Scientist: A glutamine on one strand of the target stands out, with the nanobody's CDR2 gathered around it. The target is a thermonuclease family protein from Rhizobiaceae.

Its sequence is: MPVPSVDRQATTAAIDRDAVRPPAPIPAAVQITMCGSGARINCVVDGDTIWLGGQNIRIADIDTPEIFSPQCAAERERGERAARRLQQLVNAGPIELRRGLRDEDRYGRKLRTLHRGGRSLGDILVAEGLARKWDGARRGWCA

The starting nanobody is: QVQLVESGGGLVQPGRSLRLSCAASGYTISRDLVAWYRQAPGKQRELVASIFSVDNTYYADSVKGRFTISRDNGKNTVYLQMNSLKPEDTAVYYCNVNKLRYWGQGTQVTVSS

Predicted complex (target, then binder):
Amino acid sequence: MPVPSVDRQATTAAIDRDAVRPPAPIPAAVQITMCGSGARINCVVDGDTIWLGGQNIRIADIDTPEIFSPQCAAERERGERAARRLQQLVNAGPIELRRGLRDEDRYGRKLRTLHRGGRSLGDILVAEGLARKWDGARRGWCA
Amino acid sequence: QVQLVESGGGLVQPGRSLRLSCAASGYTISRDLVAWYRQAPGKQRELVASIFSVDNTYYADSVKGRFTISRDNGKNTVYLQMNSLKPEDTAVYYCNVNKLRYWGQGTQVTVSS
């Protein structure tokens, strides 16, 4: 029969904080911002480029209009909408990063697709007219 | 069903070392982005280090040269080796897998004389 009063079972004075403490609360979700002038940690650059965990990620299944070197005002405006929409999609909940055949592009960016519940976030941007599926060639956004 | 369990925290004197572990179950973390964040009382959670692979790591400036992130895919575990600990490293440390999807419950690190 077990001893009713075993010091190892009852002591709070011997607490190893990692051995017996209750689980810490799960932290609030990290919110993704638009990238500014500071260090890029968790932020959106444009509709197909994001920084997560301090790492630069190119969203490999899409191309979006340029914000910083657009060929026309319509391109910049749609690119800005795509970037804000990507921010909203990433902030709406957990995402999964998936790798294709290549790990990095020639610039050292990680090539990943972003998914939630089995659906590509890139496909959502395409369905909303804010991106095109990437087929190996960049296409224009100006009439 | 997916669980991340952090361990290895504790109370240590400045200049000492700790090794934190983040063990995953219900999900294989090979090739995933895994990150360590920390949160001190009254402060926002901040990124400490992240890893895709042995060749793709990131460190916050405040820990660069003192902390090393690594992974052991055979044990489905990511480690944070923390050397030369300072009082400002005091925080609860959390691992995060697949950015924003899975978080551990945290392990306390306290650095004080």

Colleague: That is target Gln55, numbering sequentially along each chain rather than by an antibody scheme. Every structure and binding outcome here is a computational estimate, and none has been measured. Each mutant is built on the best design so far, the incumbent, and compared with it.

Scientist: Would serine 53 to asparagine, asparagine 56 to serine and asparagine 98 to tryptophan, together, make the nanobody bind any differently?

Colleague: Yes, more strongly in the predictions, so all three carry forward. In CDR2, Asn53 hydrogen-bonds to target Asp103 and Arg112, where serine had no steady partner. Ser56 keeps a backbone bond to target Gln55 and trades packing on Lys110 for a hydrogen bond. In CDR3, asparagine only grazed the target, whereas Trp98 lies against its hydrophobic Val30, Ile32 and Leu52. No single edit can take the credit.

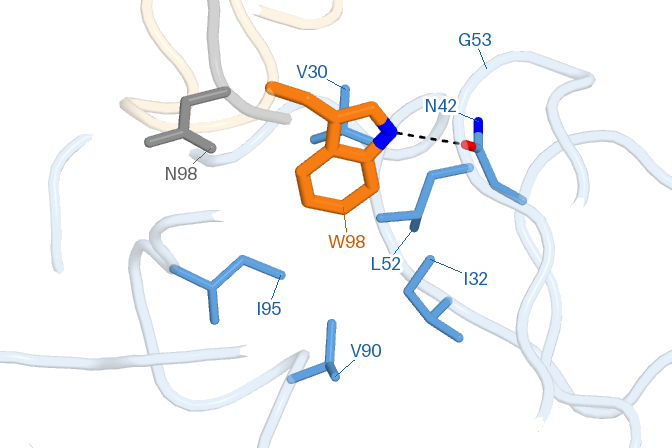
Asparagine 98 to tryptophan near target Val30, Ile32 and Leu52, with the old side chain gray, the new one orange and target residues blue. The close-ups each come from a single predicted structure, whose polar contacts are dashed; the description keeps to bonds found in a majority of the models.

Scientist: I'm thinking about phenylalanine 52 to aspartate, in CDR2. Worth it?

Colleague: Probably not; binding is predicted to fall. The ring rests on target Gln55, Ile57, Leu97, Lys110 and Arg112. Aspartate swaps that for a salt bridge to Arg112, and binder Asn53 loses its bonds to Asp103 and Arg112. The charge pair apparently cannot cover those losses.

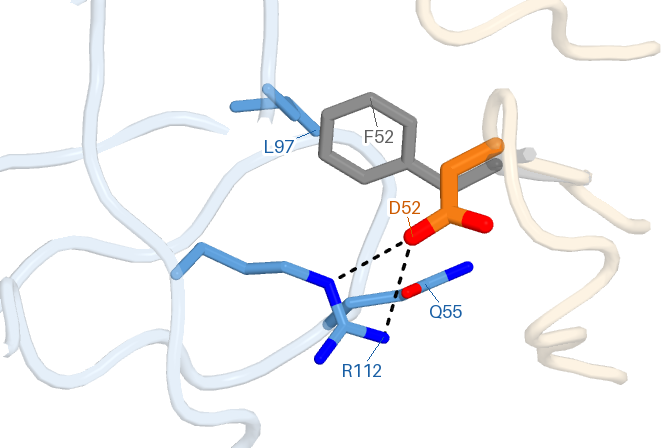
Phenylalanine 52 to aspartate beside target Gln55, Leu97 and Arg112, with the old binder overlaid on the new pose.

Scientist: Could serine 50 to tyrosine, isoleucine 51 to aspartate and tryptophan 98 to leucine give a tighter hold?

Colleague: No, the predicted hold is far looser, and no reliable pose emerges. Binder Ser50 hydrogen-bonds to target Gly53 and Gln55, where tyrosine may not fit. Ile51 hardly meets the target, but a charge there could disturb the fold, and leucine offers less surface than Trp98. Any of them could be responsible.

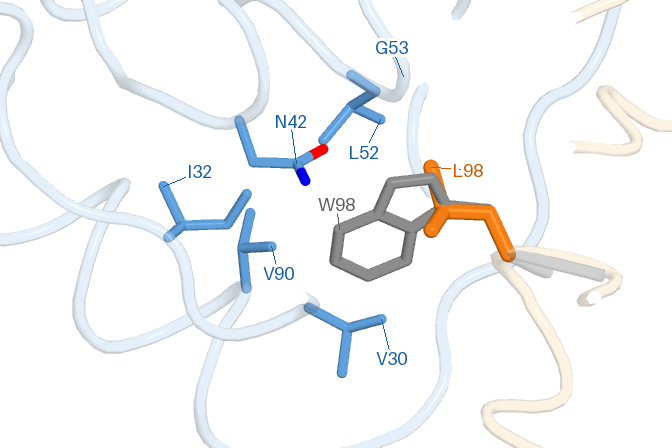
Tryptophan 98 to leucine, overlaid on the earlier pose near target Val30, Ile32 and Leu52.

Scientist: Evaluate lysine 99 to histidine, in CDR3, against the incumbent.

Colleague: It probably outperforms the incumbent, and takes its place. Both residues bond backbone to backbone with target Ile95 and touch Glu96. Histidine adds packing on Ile95, though the pose also shifts, so that contact may not be the reason.

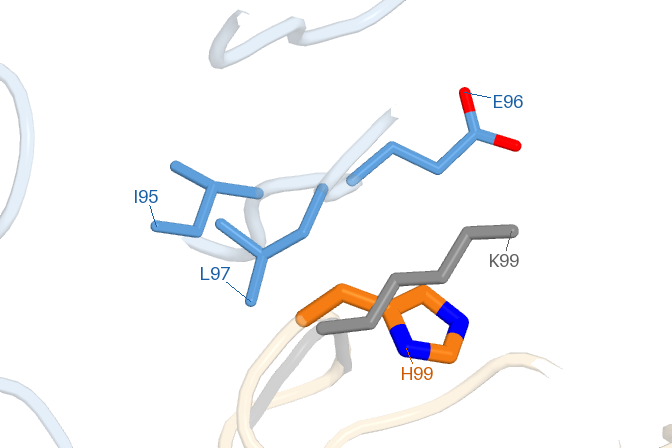
Lysine 99 to histidine beside target Ile95, Glu96 and Leu97, with the old binder overlaid on the new pose.

Scientist: Would tyrosine 58 to valine, in CDR2, change the binding?

Colleague: Yes, it is modelled as stronger, and Val58 stays. Either side chain sits on target Gly54. Elsewhere, binder Trp98 gains packing and a backbone hydrogen bond with target Ile95, while His99 stops packing there. Perhaps the compact valine lets the nanobody settle differently.

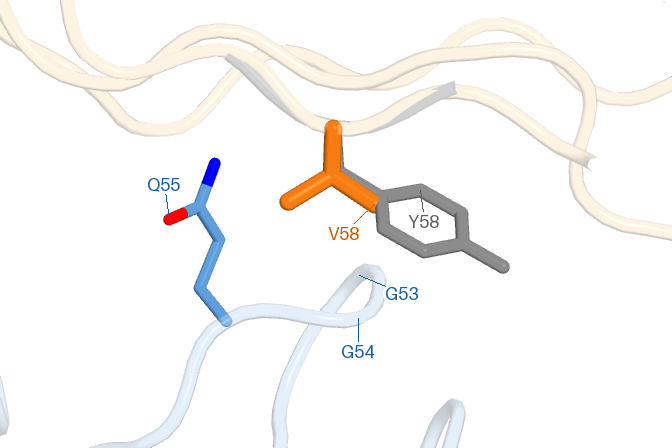
Tyrosine 58 to valine near target Gly53, Gly54 and Gln55, with the old binder overlaid on the new pose.

Scientist: What about histidine 99 to tryptophan? Worth it?

Colleague: Probably not; binding is expected to drop. Tryptophan keeps the backbone bond to target Ile95 and packs on it too, but neighbouring binder Trp98 loses its own bond there. The larger ring may unsettle that backbone pairing.

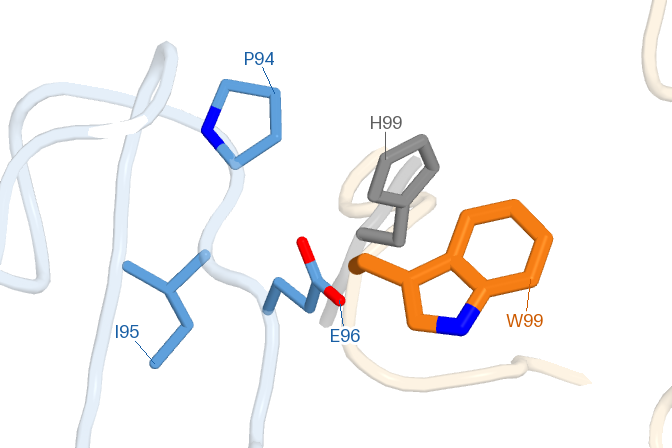
Histidine 99 to tryptophan beside target Pro94, Ile95 and Glu96.

Scientist: Could leucine 33 to isoleucine, in CDR1, tighten the hold?

Colleague: No, the computed hold is looser. Both isomers touch target Leu52, Gln55 and Leu97. However, binder Leu47 and Ser50 stop packing on target Gly53, and Trp98 leaves Val90 while gaining a hydrogen bond to Asn42. Branching nearer the backbone may nudge the surfaces out of fit.

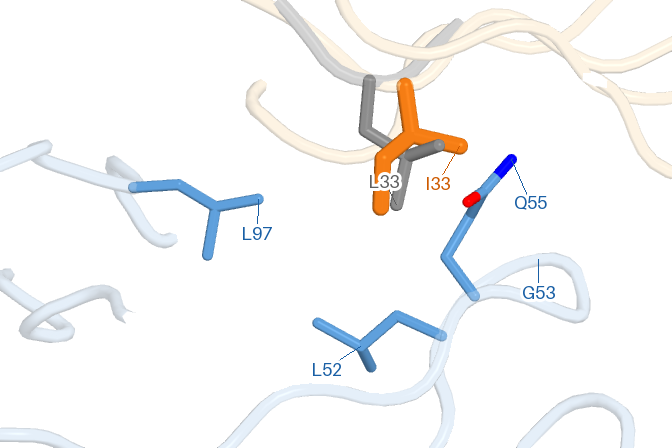
Leucine 33 to isoleucine near target Leu52, Gln55 and Leu97.

Scientist: How does tryptophan 98 to aspartate compare with the incumbent?

Colleague: It probably underperforms. Tryptophan spans target Val30, Asn42, Leu52, Val90 and Ile95, while aspartate only touches Pro94 and bonds to the Ile95 backbone. The binder's framework Trp103 also comes off target Ala28, Ala29 and Val30. A small charged group seems a poor cover for this largely hydrophobic patch.

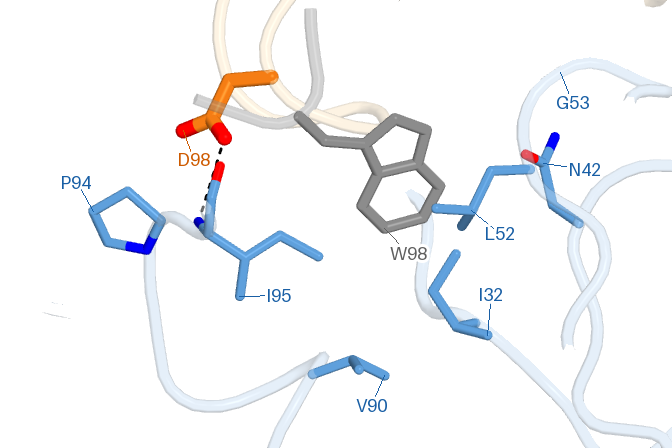
Tryptophan 98 to aspartate near target Leu52, Val90, Pro94 and Ile95.

Scientist: Would phenylalanine 52 to glutamate bind any differently?

Colleague: No, essentially the same in the predictions, so the incumbent stands. Glutamate gives up most of the ring's packing and nears the like charge of target Asp103, but forms a salt bridge with Arg112. Unlike aspartate, it still touches Gln55 and spares binder Asn53's bonds, so its extra length may matter.

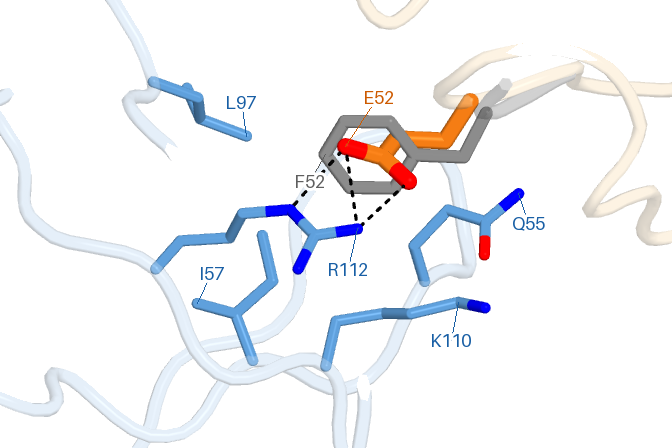
Phenylalanine 52 to glutamate near target Gln55, Lys110 and Arg112.

Scientist: I'm considering leucine 33 to phenylalanine, tryptophan 98 to aspartate and arginine 101 to glutamate together. Worth it?

Colleague: Probably not; predicted binding falls steeply. Phe33 keeps target Leu52 and adds Gly53, but loses Gln55 and Leu97. Asp98 merely brushes the target, and CDR3's Glu101 touches Pro94 as arginine did. Asp98 is unfavorable alone, but the other edits' shares cannot be separated.

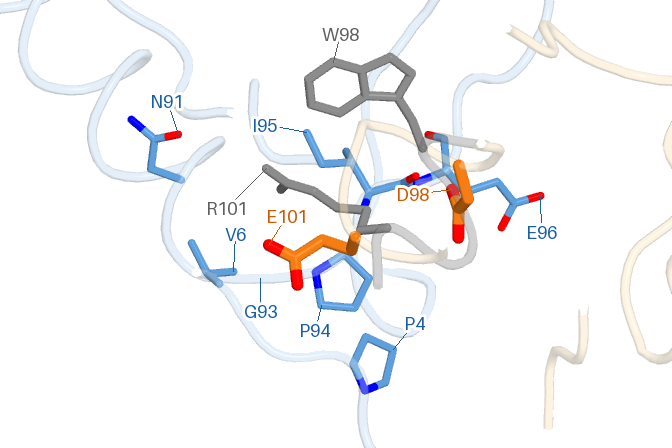
Tryptophan 98 to aspartate and arginine 101 to glutamate near target Pro94, Ile95 and Glu96, with the old binder overlaid on the new pose.

Scientist: Could histidine 99 to methionine give a firmer grip?

Colleague: No, the modelled grip is weaker. Methionine keeps the backbone bond and adds packing on target Ile95 and Glu96. Yet binder Trp98 again loses its bond to Ile95, which suggests that extra packing here is a poor trade for it.

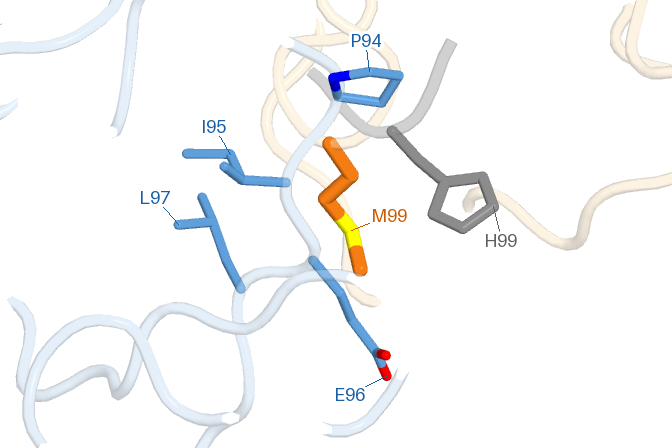
Histidine 99 to methionine beside target Pro94, Ile95 and Glu96.

Scientist: Evaluate tryptophan 98 to phenylalanine against the incumbent.

Colleague: It probably underperforms by a wide margin. The smaller ring keeps target Leu52 and Ile95 and picks up Ile32 and Leu97, but loses Val30, Asn42, Val90 and the backbone bond. Being aromatic is apparently not enough, though the contacts don't explain why it costs more than aspartate.

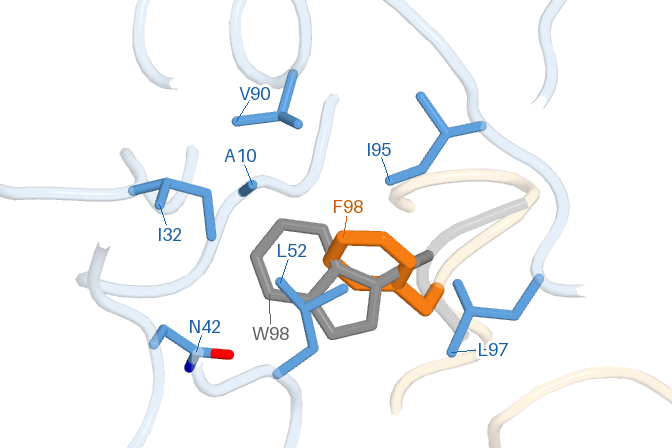
Tryptophan 98 to phenylalanine among target Ile32, Leu52, Ile95 and Leu97.

Scientist: Would valine 58 to alanine alter the binding?

Colleague: Yes, it is predicted to be far weaker. Alanine still touches target Gly54, but the pose moves and binder Trp98 loses its backbone bond to Ile95. With tyrosine also behind valine, an intermediate size may seat the nanobody best.

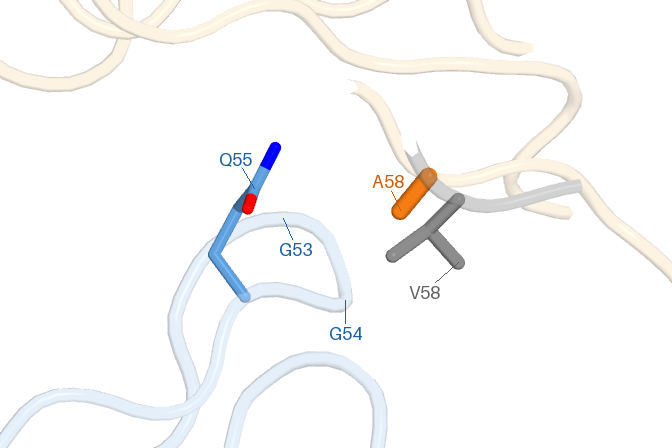
Valine 58 to alanine near target Gly53, Gly54 and Gln55.

Scientist: And phenylalanine 52 to glutamine? Worth it?

Colleague: Not for binding; no change is expected, and Phe52 remains. Hydrogen bonds to target Gln55 and Arg112 replace the ring's packing. As with glutamate, reaching both residues seems to compensate, here without a charge.

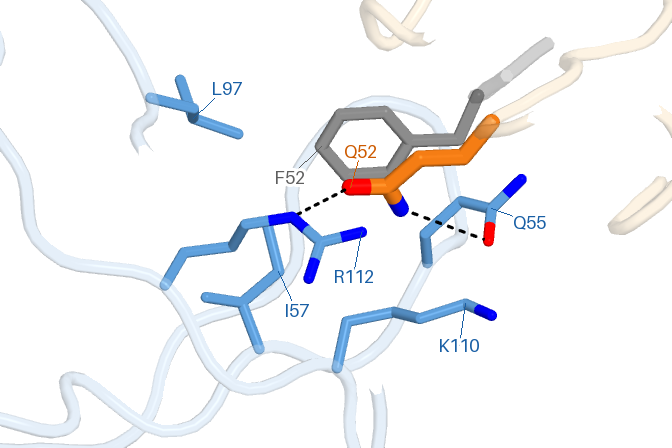
Phenylalanine 52 to glutamine near target Gln55, Leu97 and Arg112.

Scientist: Could histidine 99 to lysine tighten the hold?

Colleague: Yes, a tighter hold is predicted, making this the incumbent. Lysine keeps the backbone bond to target Ile95 and adds packing and a salt bridge with Glu96. This reverses the earlier edit, when lysine made no such bridge. Binder Val58 has arrived since, and may set a pose that lets the charges pair.

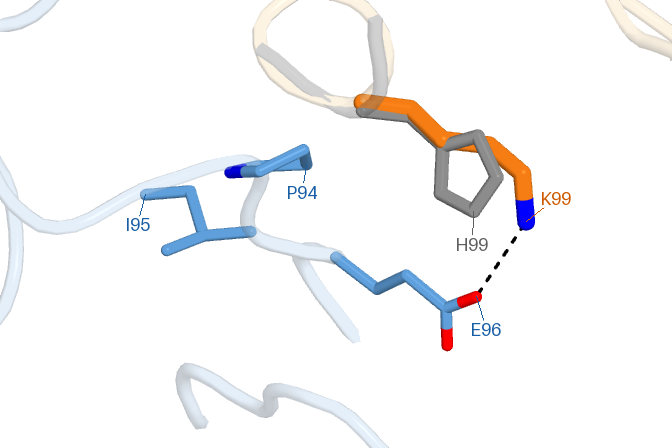
Histidine 99 to lysine beside target Pro94, Ile95 and Glu96.

Scientist: How does leucine 33 to methionine fare against the incumbent?

Colleague: It probably underperforms. Methionine retains leucine's partners and adds target Gly53, but binder Asn53 loses its hydrogen bond to Arg112. Together with isoleucine, this suggests that shape matters here beyond hydrophobicity.

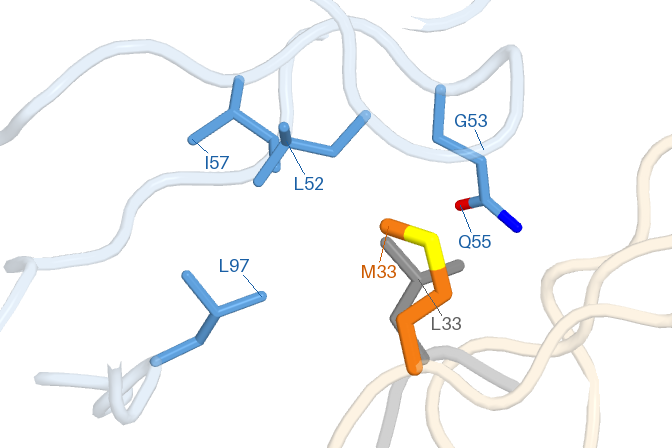
Leucine 33 to methionine near target Leu52, Gly53, Gln55 and Leu97.

Scientist: Would tryptophan 98 to valine bind any differently?

Colleague: Yes, far more weakly in the predictions. Tryptophan's broad packing and backbone bond give way to no lasting contact, and binder Phe52 slips off target Ile57. Valine is presumably too short to reach the patch.

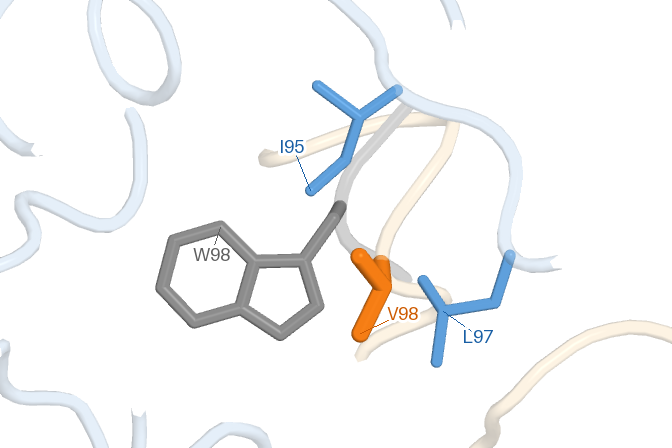
Tryptophan 98 to valine near target Ile95 and Leu97, with the old binder overlaid on the new pose.

Scientist: Which design comes out best overall?

Colleague: The one with Asn53, Ser56, Val58 and Trp98, and its original Lys99 restored. It is predicted to bind far better than the start, with a confidently modelled interface.

Its sequence is: QVQLVESGGGLVQPGRSLRLSCAASGYTISRDLVAWYRQAPGKQRELVASIFNVDSTVYADSVKGRFTISRDNGKNTVYLQMNSLKPEDTAVYYCNVWKLRYWGQGTQVTVSS

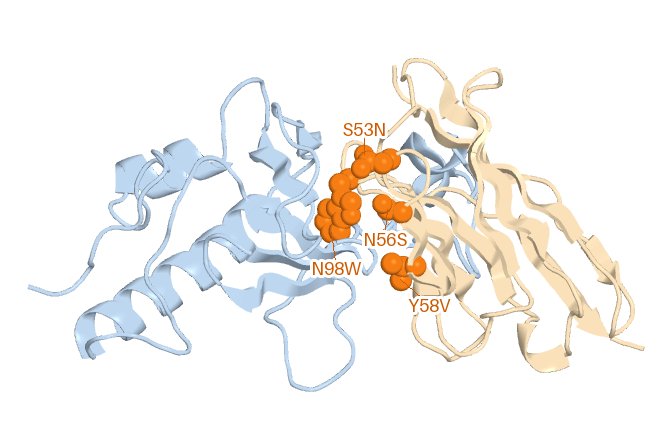
The final complex, with the target pale blue, the binder pale orange and side chains that differ from the start as orange spheres.

Scientist: So what does this target want from a binder?

Colleague: The predictions favor tryptophan at binder position 98, covering target Val30, Leu52, Val90 and Ile95 and pairing with Ile95's backbone. Beside it, they favor lysine at 99 facing Glu96, given a compact valine at 58 over Gly54. Leucine suits position 33, against target Leu52, Gln55 and Leu97. Position 52 accepts phenylalanine, glutamine or glutamate, each reaching Gln55 and Arg112. Binder Ser50, Asn53 and Ser56 supply hydrogen bonds nearby, though none is tested alone.

The predictions argue against smaller residues at 98, tryptophan or methionine at 99, alanine or tyrosine at 58, aspartate at 52, and isoleucine or methionine at 33. They also discourage adding a local contact at the expense of a neighbour's hydrogen bond.